Target: Sel1 repeat family protein, from Pseudomonadota: MKSFLLLAAFAASLSTPATALALDSLTPTQGQEVYDKALQSYSCTDYEKALGIFKTNAEAGHGLSQYMMGIMLEQGQGTEADVAAAFNWYMKAAKQGLADAYYALGDMYSRGISVSKDAVQAYAWFDLADRGGHKLANDMKQSAAARLQSEQIESANKIATDWLAKLGR
Starting design, a minibinder of 69 residues: MTKEERKKKRQRRRRAKERLLNPLQQKLQKNGELSSDEKTSMFSLQFHIKRPDADAAADAAADDDDDDD

Co-folded model of the target and the binder:
């Protein structure tokens, strides 16, 4: 039994039934472990390796991996830059309620990256990010507001409220 | 809002980003490690610091238009 446990521990992360299932069908904890692995490669600037790991994890529904796919595609890290793909990944992360993704979407609308420049949308997404605790979002929300009339701010507030209602939040 | 007021606001926003980033960098230097959440925050902040603010691009375009060339 000790030999089996040591052999299982030696190969345990790869060969135990629970570990093998985790590689094919990620639980939230295993999604975090895969995310940590990708972050390590990213920290070492091994962007091609990091991108591959983030992509697999993002396709499995891991929200922060979806966000990091957006960042890497926007900057062309490990791949040719693709802002349309980045926008789509941020949107997937936003559907998971990630404040970082809300901030990124607000920034894209404020600049017209991948989408037409739209201060109403930018305000709405920055407001969502602010509500989610993103510490930079309120200042960017106010910057967008400076370009808007009262009626447009009301429209942006409705966009944000409708988004949260769709998410059940 | 005037061009000068926008410039002051951009400086304020940059300082706010640095105020969030500097403690993470100091913790990494002192302790040699960050949690995954702290790494994510650090990389996100570094990305946003690299991107110019949207009004900075508008001011750069206006400066080109205002230059008497």
């Amino acid at each position: 039994m000790k030999s089996f446990l040591l052999l299982a521990a030696f190969a345990a992360s790869l060969s135990t039934p629970a570990t093998a299932l985790a590689l094919d069908s990620l639980t939230p904890t295993q999604g975090q472990e895969v995310y940590d692995k990708a972050l390590q490669s990213y920290s070492c600037t091994d962007y091609e390796k990091a991108l591959g790991i983030f992509k697999t994890n993002a396709e499995a529904g891991h929200g922060l991996s979806q966000y990091m796919m957006g960042i890497m595609l926007e900057q062309g890290q490990g791949t040719e830059a693709d802002v349309a793909a980045a926008f789509n990944w941020y949107m997937k992360a936003a559907k998971q309620g990630l404040a970082d993704a809300y901030y990124a979407l607000g920034d894209m609308y404020s600049r017209g990256i991948s989408v037409s420049k739209d201060a109403v949308q930018a305000y709405a997404w920055f407001d969502l990010a602010d509500r989610g605790g993103h510490k930079l979002a309120n200042d960017m929300k106010q910057s967008a507001a400076a370009r808007l009339q009262s009626e447009q701010i009301e429209s942006a507030n409705k966009i944000a409220t409708d988004w949260l209602a769709k998410l059940g939040r | 809002m005037t061009k000068e007021e926008r410039k002051k606001k951009r400086q304020r926003r940059r300082r706010a980003k640095e105020r969030l980033l500097n403690p993470l960098q100091q913790k990494l230097q002192k302790n040699g490690e960050l949690s995954s959440d702290e790494k994510t925050s650090m990389f996100s902040l570094q990305f946003h610091i690299k991107r110019p603010d949207a009004d900075a691009a508008a001011d750069a375009a206006a400066d080109d238009d205002d230059d008497d060339d």
Every structure and every binding effect described here is a computer prediction; none of these proteins has been made or tested in the laboratory.

The template, meaning the design that each variant is built from, is at this point the starting design. The change is A54L, near the end of the binder's second helix, and it is predicted to be neutral. Ala54 makes only marginal contact with the target's Ser110 and Arg111. Leu54 is larger and settles against Arg111, yet the added contact brings no predicted gain. Perhaps a nonpolar side chain gets little from a charged neighbor at this spot. The template stays as it was.

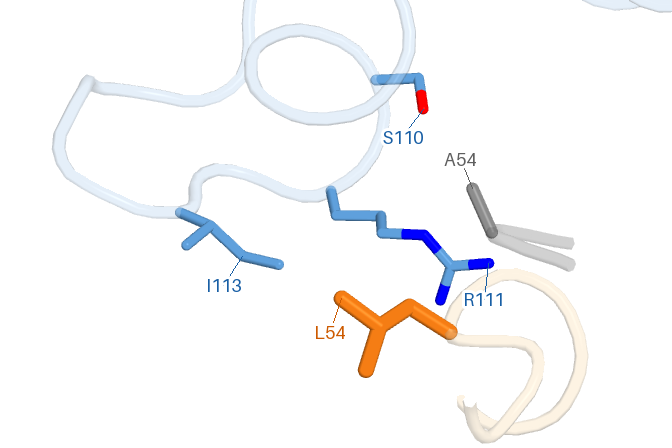
Close-up of A54L, with the old side chain in gray, the new one in orange and the target's Ser110, Arg111 and Ile113 in blue. Throughout, dashed lines are the polar contacts of just the one model drawn; the description keeps to bonds found in a majority of the models.

The next variant carries F47L, in the middle of the second helix. Predicted affinity is lower. In the template, Phe47 lies against the target's Ile71, Glu74 and Gln75; Leu47 keeps Ile71 and Gln75 but loses Glu74. The modelled pose also shifts. Binder Ser36 gains a hydrogen bond to the target's Gln32 and Ala54 now rests on Arg111, while Arg51 no longer packs against Arg111 and the backbone hydrogen bond from Pro52 to Arg111 disappears. A likely reason is that leucine, smaller and not aromatic, covers less of this surface than phenylalanine does. Phe47 is kept.

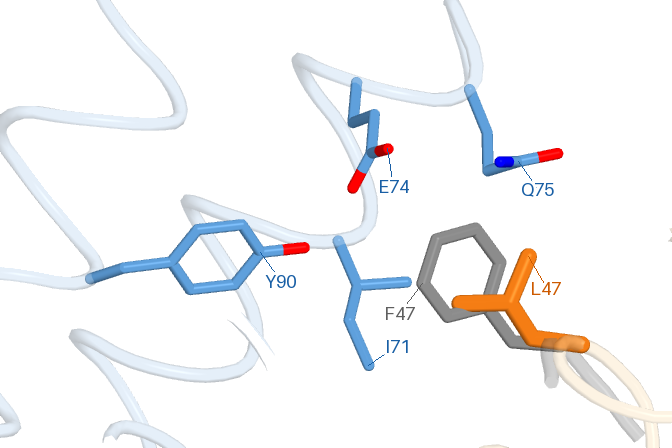
Close-up of F47L, with the target's Ile71, Glu74, Gln75 and Tyr90.

One residue further along the same helix, the change is H48Y, and it is predicted to boost binding. His48 packs against the target's Tyr103. Tyr48 keeps that contact and adds one with Asp107. Two contacts are lost elsewhere: Arg13 no longer packs on Asp139, and Ser44 no longer packs on Tyr67. The gain probably reflects the larger aromatic side chain, which covers more of the target here than histidine does. This variant becomes the new template, so Tyr48 is carried forward.

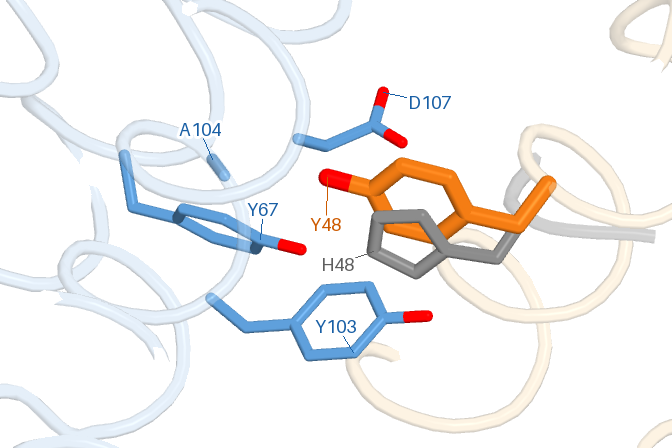
Close-up of H48Y, with the target's Tyr67, Tyr103, Ala104 and Asp107.

Two changes arrive together in the next variant, E18M/R51K, the first in helix 1 and the second in helix 2. The pair is predicted to be beneficial. Residue 18 has no steady contact with the target, either as glutamate or as methionine. At position 51, lysine takes over all that arginine was doing: salt bridges with the target's Glu74 and Asp107, and packing against Arg111 despite the like charge. The contacts therefore don't explain the improvement, and since the changes were not separated, neither can be given the credit. What they do show is that a positive charge at 51 remains matched to two acidic target residues. Both changes enter the template.

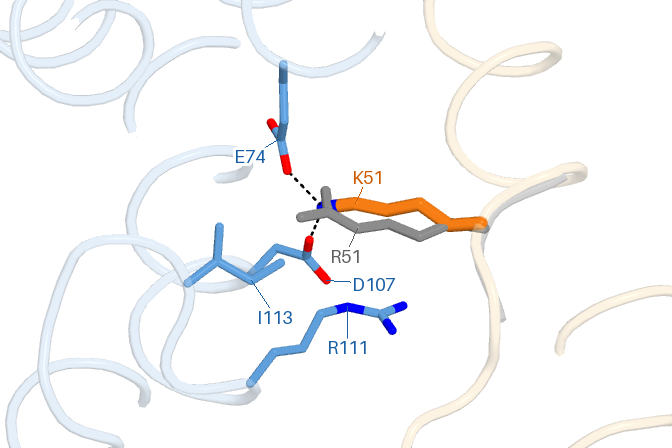
Close-up of R51K, from the variant E18M/R51K, with the target's Glu74, Asp107, Arg111 and Ile113.

The variant Y48L returns to position 48, and the change is predicted to be tolerated, with binding about level with the template. Leu48 still packs on the target's Tyr103 but gives up Asp107. Elsewhere, Ser44 packs on Tyr67 again and Asp55 forms a salt bridge with Arg147. Leucine is nonpolar and fairly bulky, which may be enough to hold the contact with Tyr103 even without an aromatic ring. With no predicted advantage, it is not adopted, and Tyr48 stays.

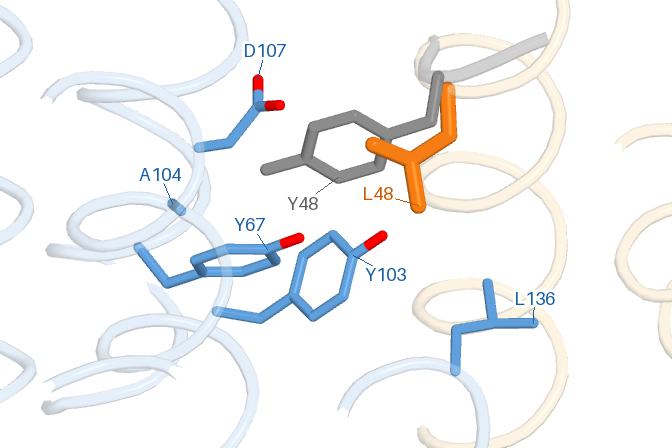
Close-up of Y48L, with the target's Tyr67, Tyr103, Ala104, Asp107 and Leu136.

K39L, toward the start of helix 2, is predicted to be harmless, neither helping nor hurting. Binder Lys39 packs against the target's own Leu39, and a leucine in its place does the same. The long carbon chain of lysine can cover a nonpolar neighbor much as leucine can, which may be why the exchange makes so little difference. The template keeps Lys39.

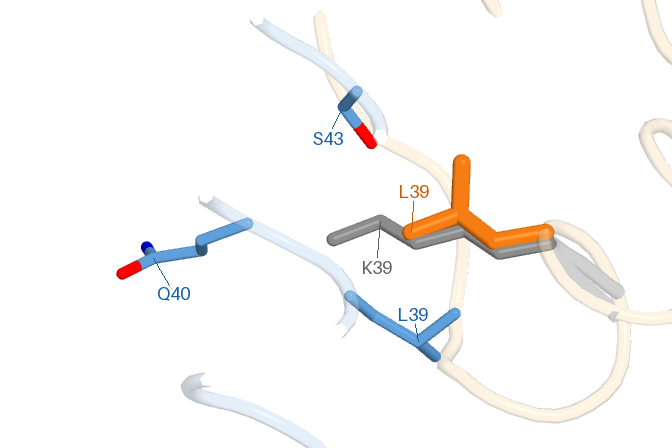
Close-up of K39L, with the target's Leu39, Gln40 and Ser43.

In helix 1, the change R12N is predicted to leave affinity about where it was. Arg12 forms a salt bridge with the target's Asp139, and Asn12, which has no charge, makes no steady contact. The hydrogen bond from the neighboring Arg13 to Ser143 goes as well. A plausible reason for the small effect is that Arg13 still pairs with Asp139, so the acidic residue is not left without a partner. Arg12 remains in the template.

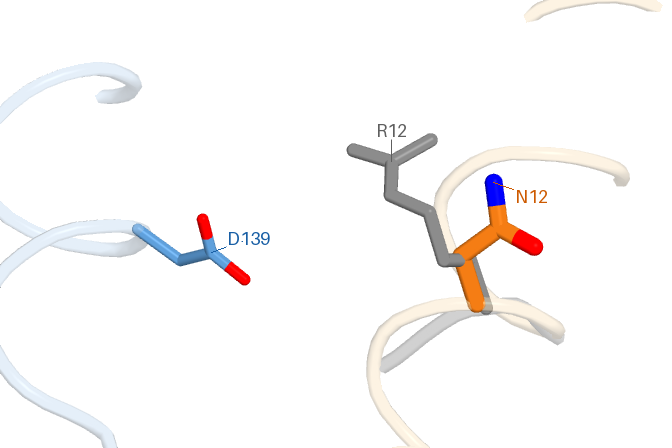
Close-up of R12N, with the target's Asp139.

D53Y, near the end of helix 2, is predicted to be neutral. Asp53 is only marginally in touch with the target's Arg111. Tyr53 gains a hydrogen bond to Arg111, but it comes from the binder's backbone, not from the new side chain. The tyrosine ring itself therefore has no listed role at the interface, in keeping with the flat result. Asp53 is retained.

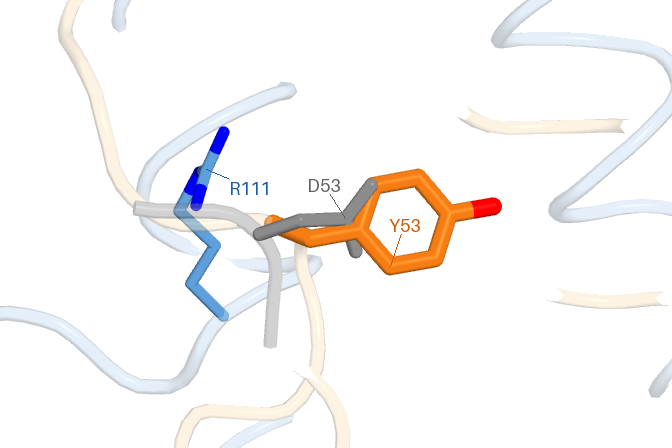
Close-up of D53Y, with the target's Arg111.

Position 54 comes up again with A54V, and once more the change is predicted to be tolerated without a gain. Ala54 hardly meets Arg111, whereas Val54 packs on the target's Ser110 and Met140. Asp55 also picks up a salt bridge with Arg147, while Arg12 loses its salt bridge with Asp139. The gains and losses may roughly offset each other. As with leucine at this position, more side chain gives more contact but no better prediction, and Ala54 stays.

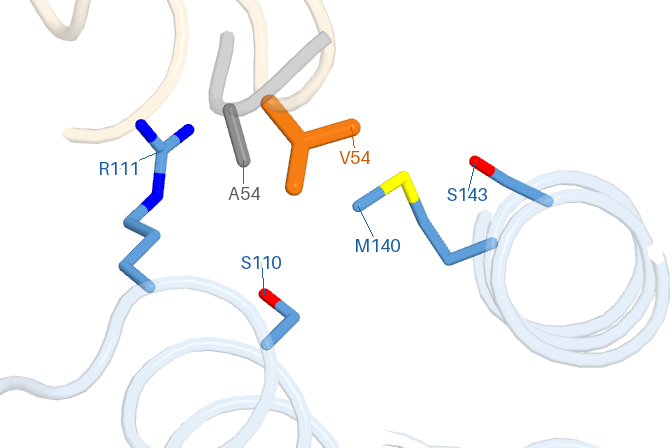
Close-up of A54V, the old binder laid onto the new pose, with the target's Ser110, Arg111, Met140 and Ser143.

For S41A, in helix 2, predicted affinity is essentially unchanged. Neither serine nor alanine has a steady contact with the target. The two are close in size, and a small difference in polarity away from the interface would be expected to matter little. The template is not altered.

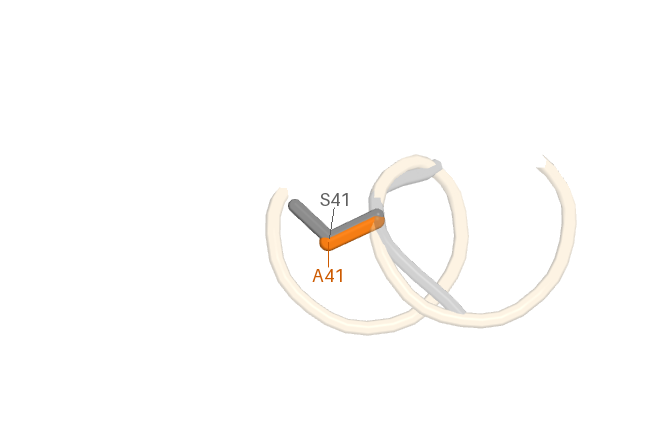
Close-up of S41A, where no target residue is close enough to be drawn.

K9H lies near the beginning of helix 1 and is predicted to be harmless. Lys9 makes slight contact with the target's Ser143; His9 makes no steady contact at all, and the hydrogen bond from Arg13 to Ser143 is lost too. Since the original contact was so light, there was probably little to lose by replacing it. Lys9 is kept.

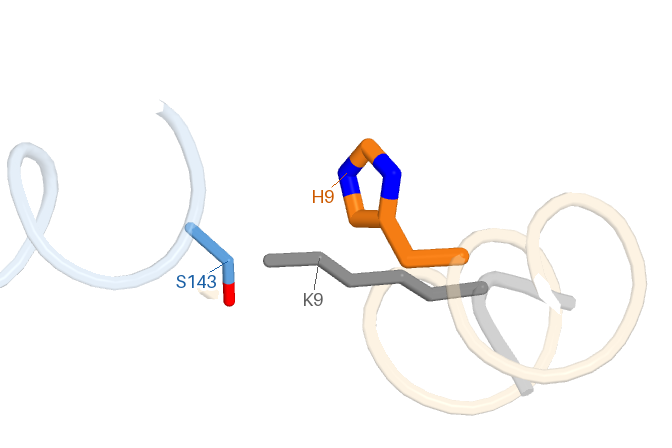
Close-up of K9H, with the target's Ser143.

With R13H, also in helix 1, binding is predicted to hold steady. Arg13 has a salt bridge with the target's Asp139 and a hydrogen bond to Ser143. His13 forms hydrogen bonds to both residues and packs on Met140, while Lys9 ends up near the like-charged Arg147. Histidine is polar enough to keep both partners, which may make up for the lost salt bridge. The template continues with Arg13.

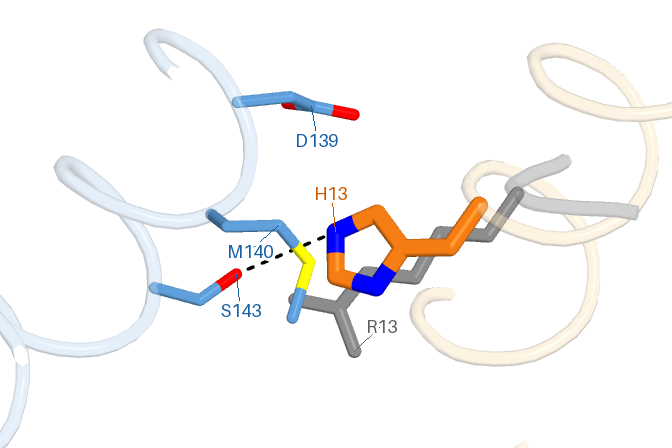
Close-up of R13H, with the target's Asp139, Met140 and Ser143.

The next variant has P52I, toward the end of helix 2, and the change is predicted to be advantageous. Pro52 offers the target's Arg111 a backbone hydrogen bond. Ile52 loses it and is left with only a faint contact to Arg111, so the new side chain does not account for the result by direct contact. What appears instead is a salt bridge between binder Asp55 and Arg111. That pairing of opposite charges may contribute to the gain, though the contacts alone cannot settle it. Ile52 is carried forward in a new template.

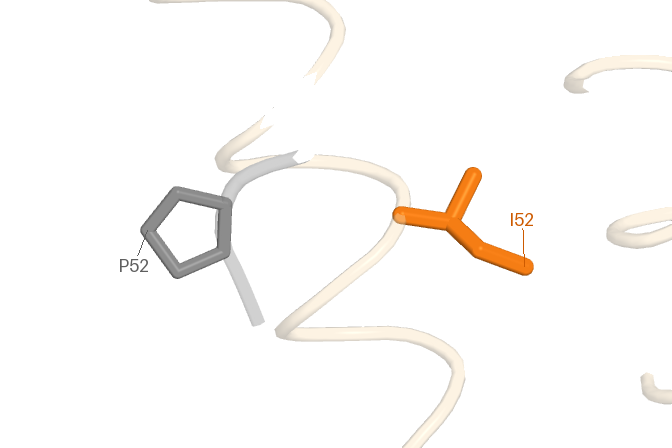
Close-up of P52I, the old binder laid onto the new pose, where no target residue is close enough to be drawn.

D55E alters the residue that has just gained this salt bridge, and it is predicted to be neutral. Glu55 pairs with the target's Arg111 as Asp55 does. In helix 1, however, Arg12 and Arg13 both lose their salt bridges with Asp139. Keeping the negative charge at 55 probably matters more than the extra length of glutamate, but the contacts do not show why the losses in helix 1 cost so little. Asp55 stays.

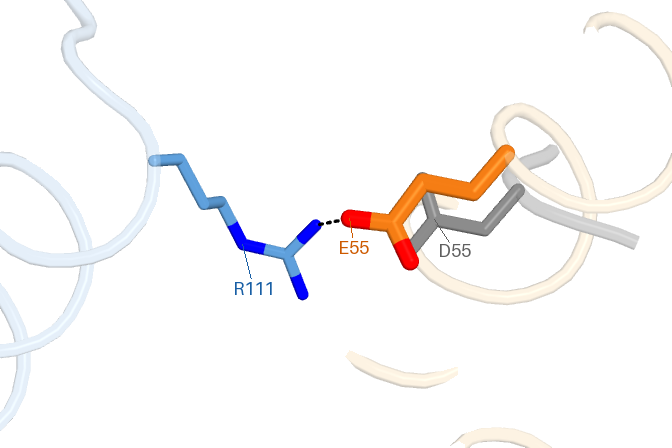
Close-up of D55E, with the target's Arg111.

K50L, in helix 2, is predicted to make no real difference. Lysine and leucine alike make only slight contact with the target's Gln75. A side chain with so small a part in the interface can probably change from charged to nonpolar at little cost. Lys50 remains.

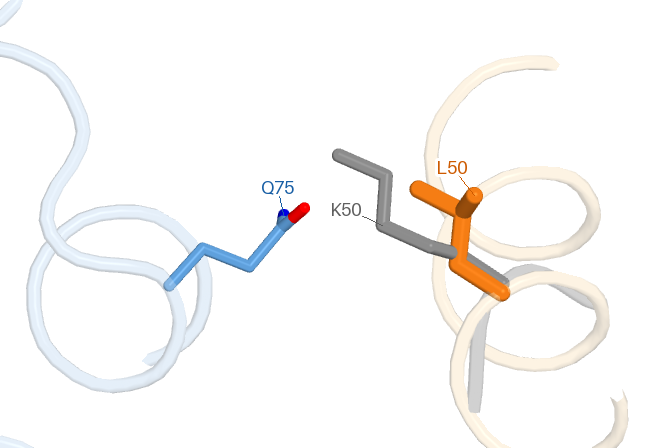
Close-up of K50L, with the target's Gln75.

S36Q is at the start of helix 2, and the change is predicted to be strongly damaging. In the template, binder Ser36 makes a hydrogen bond to the target's Asp36. With glutamine there, the modelling no longer settles on a reliable arrangement of the two proteins, so the new contacts cannot be read. Glutamine is also polar, so loss of polarity is not the issue; its greater size may be what this position cannot take. Ser36 is kept.

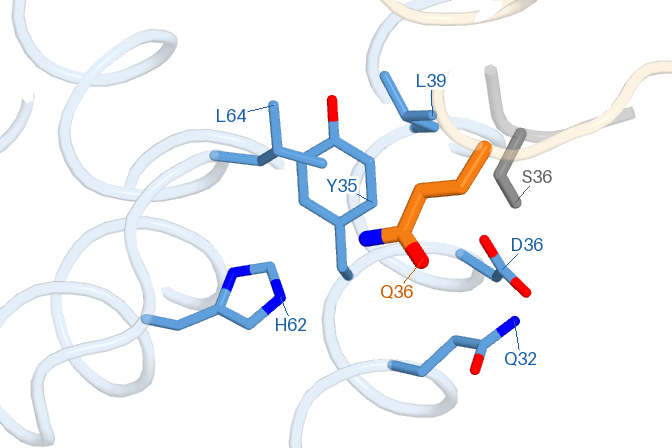
Close-up of S36Q, with the target's Gln32, Tyr35, Asp36, Leu39, His62 and Leu64.

In helix 1, K17Y is predicted to be tolerated, level with the template. Lys17 packs on the target's Leu136. Tyr17 does too, and adds a hydrogen bond to Tyr103. The extra bond brings no predicted benefit, and the contacts do not say why. Lys17 stays in place.

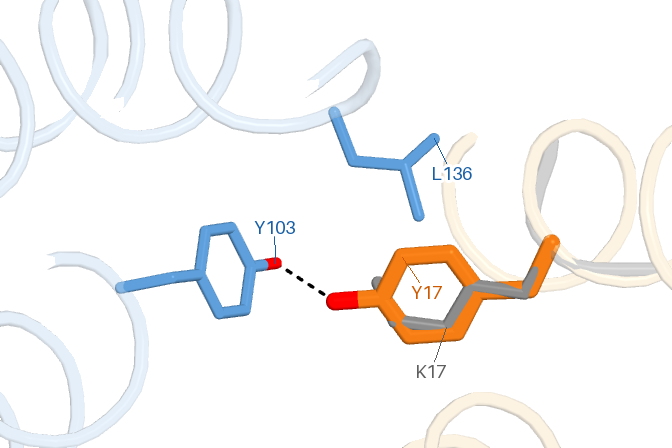
Close-up of K17Y, with the target's Tyr103 and Leu136.

Position 48 changes once more, now with Y48N, which is predicted to diminish binding severely. Tyr48 packs on the target's Tyr103 and Asp107; Asn48 hardly reaches Tyr103 and loses Asp107. Lys51 also stops packing on Arg111. Asparagine is small and polar, and so probably a poor substitute for the broad side chains that cover Tyr103. The template keeps Tyr48.

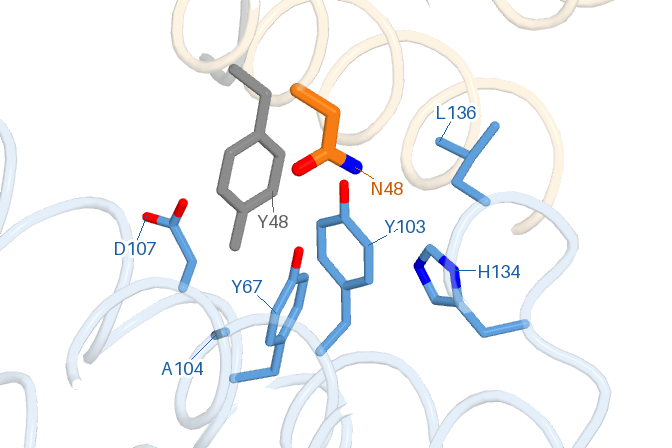
Close-up of Y48N, with the target's Tyr67, Tyr103, Ala104, Asp107, His134 and Leu136.

The best design overall is therefore the starting one with H48Y, E18M/R51K and P52I, and its predicted affinity is much higher than that of the start.
Final design: MTKEERKKKRQRRRRAKMRLLNPLQQKLQKNGELSSDEKTSMFSLQFYIKKIDADAAADAAADDDDDDD

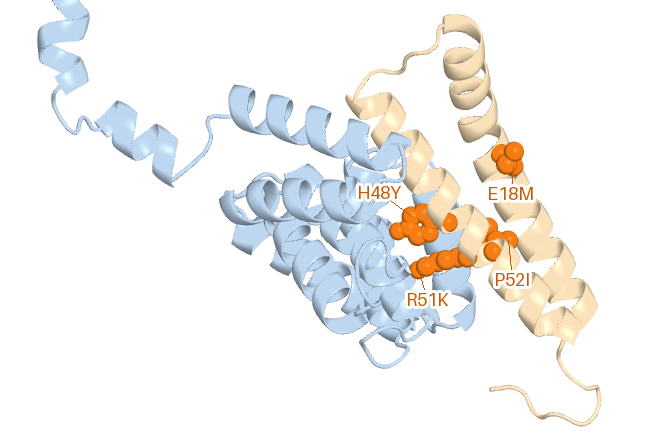
The whole final complex, with the target in pale blue, the binder in pale orange and the side chains that differ from the start, at positions 18, 48, 51 and 52, as orange spheres.

What this target wants, as far as the predictions go, is mostly set by the binder's second helix. At position 47 they favor phenylalanine over leucine, set against the target's Ile71, Glu74 and Gln75. At 48 they favor a broad side chain facing Tyr103: tyrosine does better than histidine, leucine about matches tyrosine, and small, polar asparagine is best avoided. At 36 they favor a small serine beside the target's Asp36, and the larger glutamine is the other clear change to avoid.

Charge matters around these positions. A positive residue at 51 faces the target's Glu74 and Asp107; lysine and arginine both fill that role, and any advantage of lysine cannot be separated from the change at 18. A negative residue at 55, aspartate or glutamate, can pair with Arg111. Isoleucine is favored over proline at 52, for reasons the contacts leave partly open.

Helix 1 looks more forgiving. Arginines at 12 and 13 suit the acidic Asp139, but changing either one alone is predicted to cost little, and 17 accepts lysine or tyrosine against Leu136. Positions 9, 39, 41, 50, 53 and 54 accept the changes described here without a predicted gain, so added contact there is no promise of better binding. Leu20, Thr40, Phe43 and Ser44 also touch the target in the final model, but none of them was varied, so their importance remains open.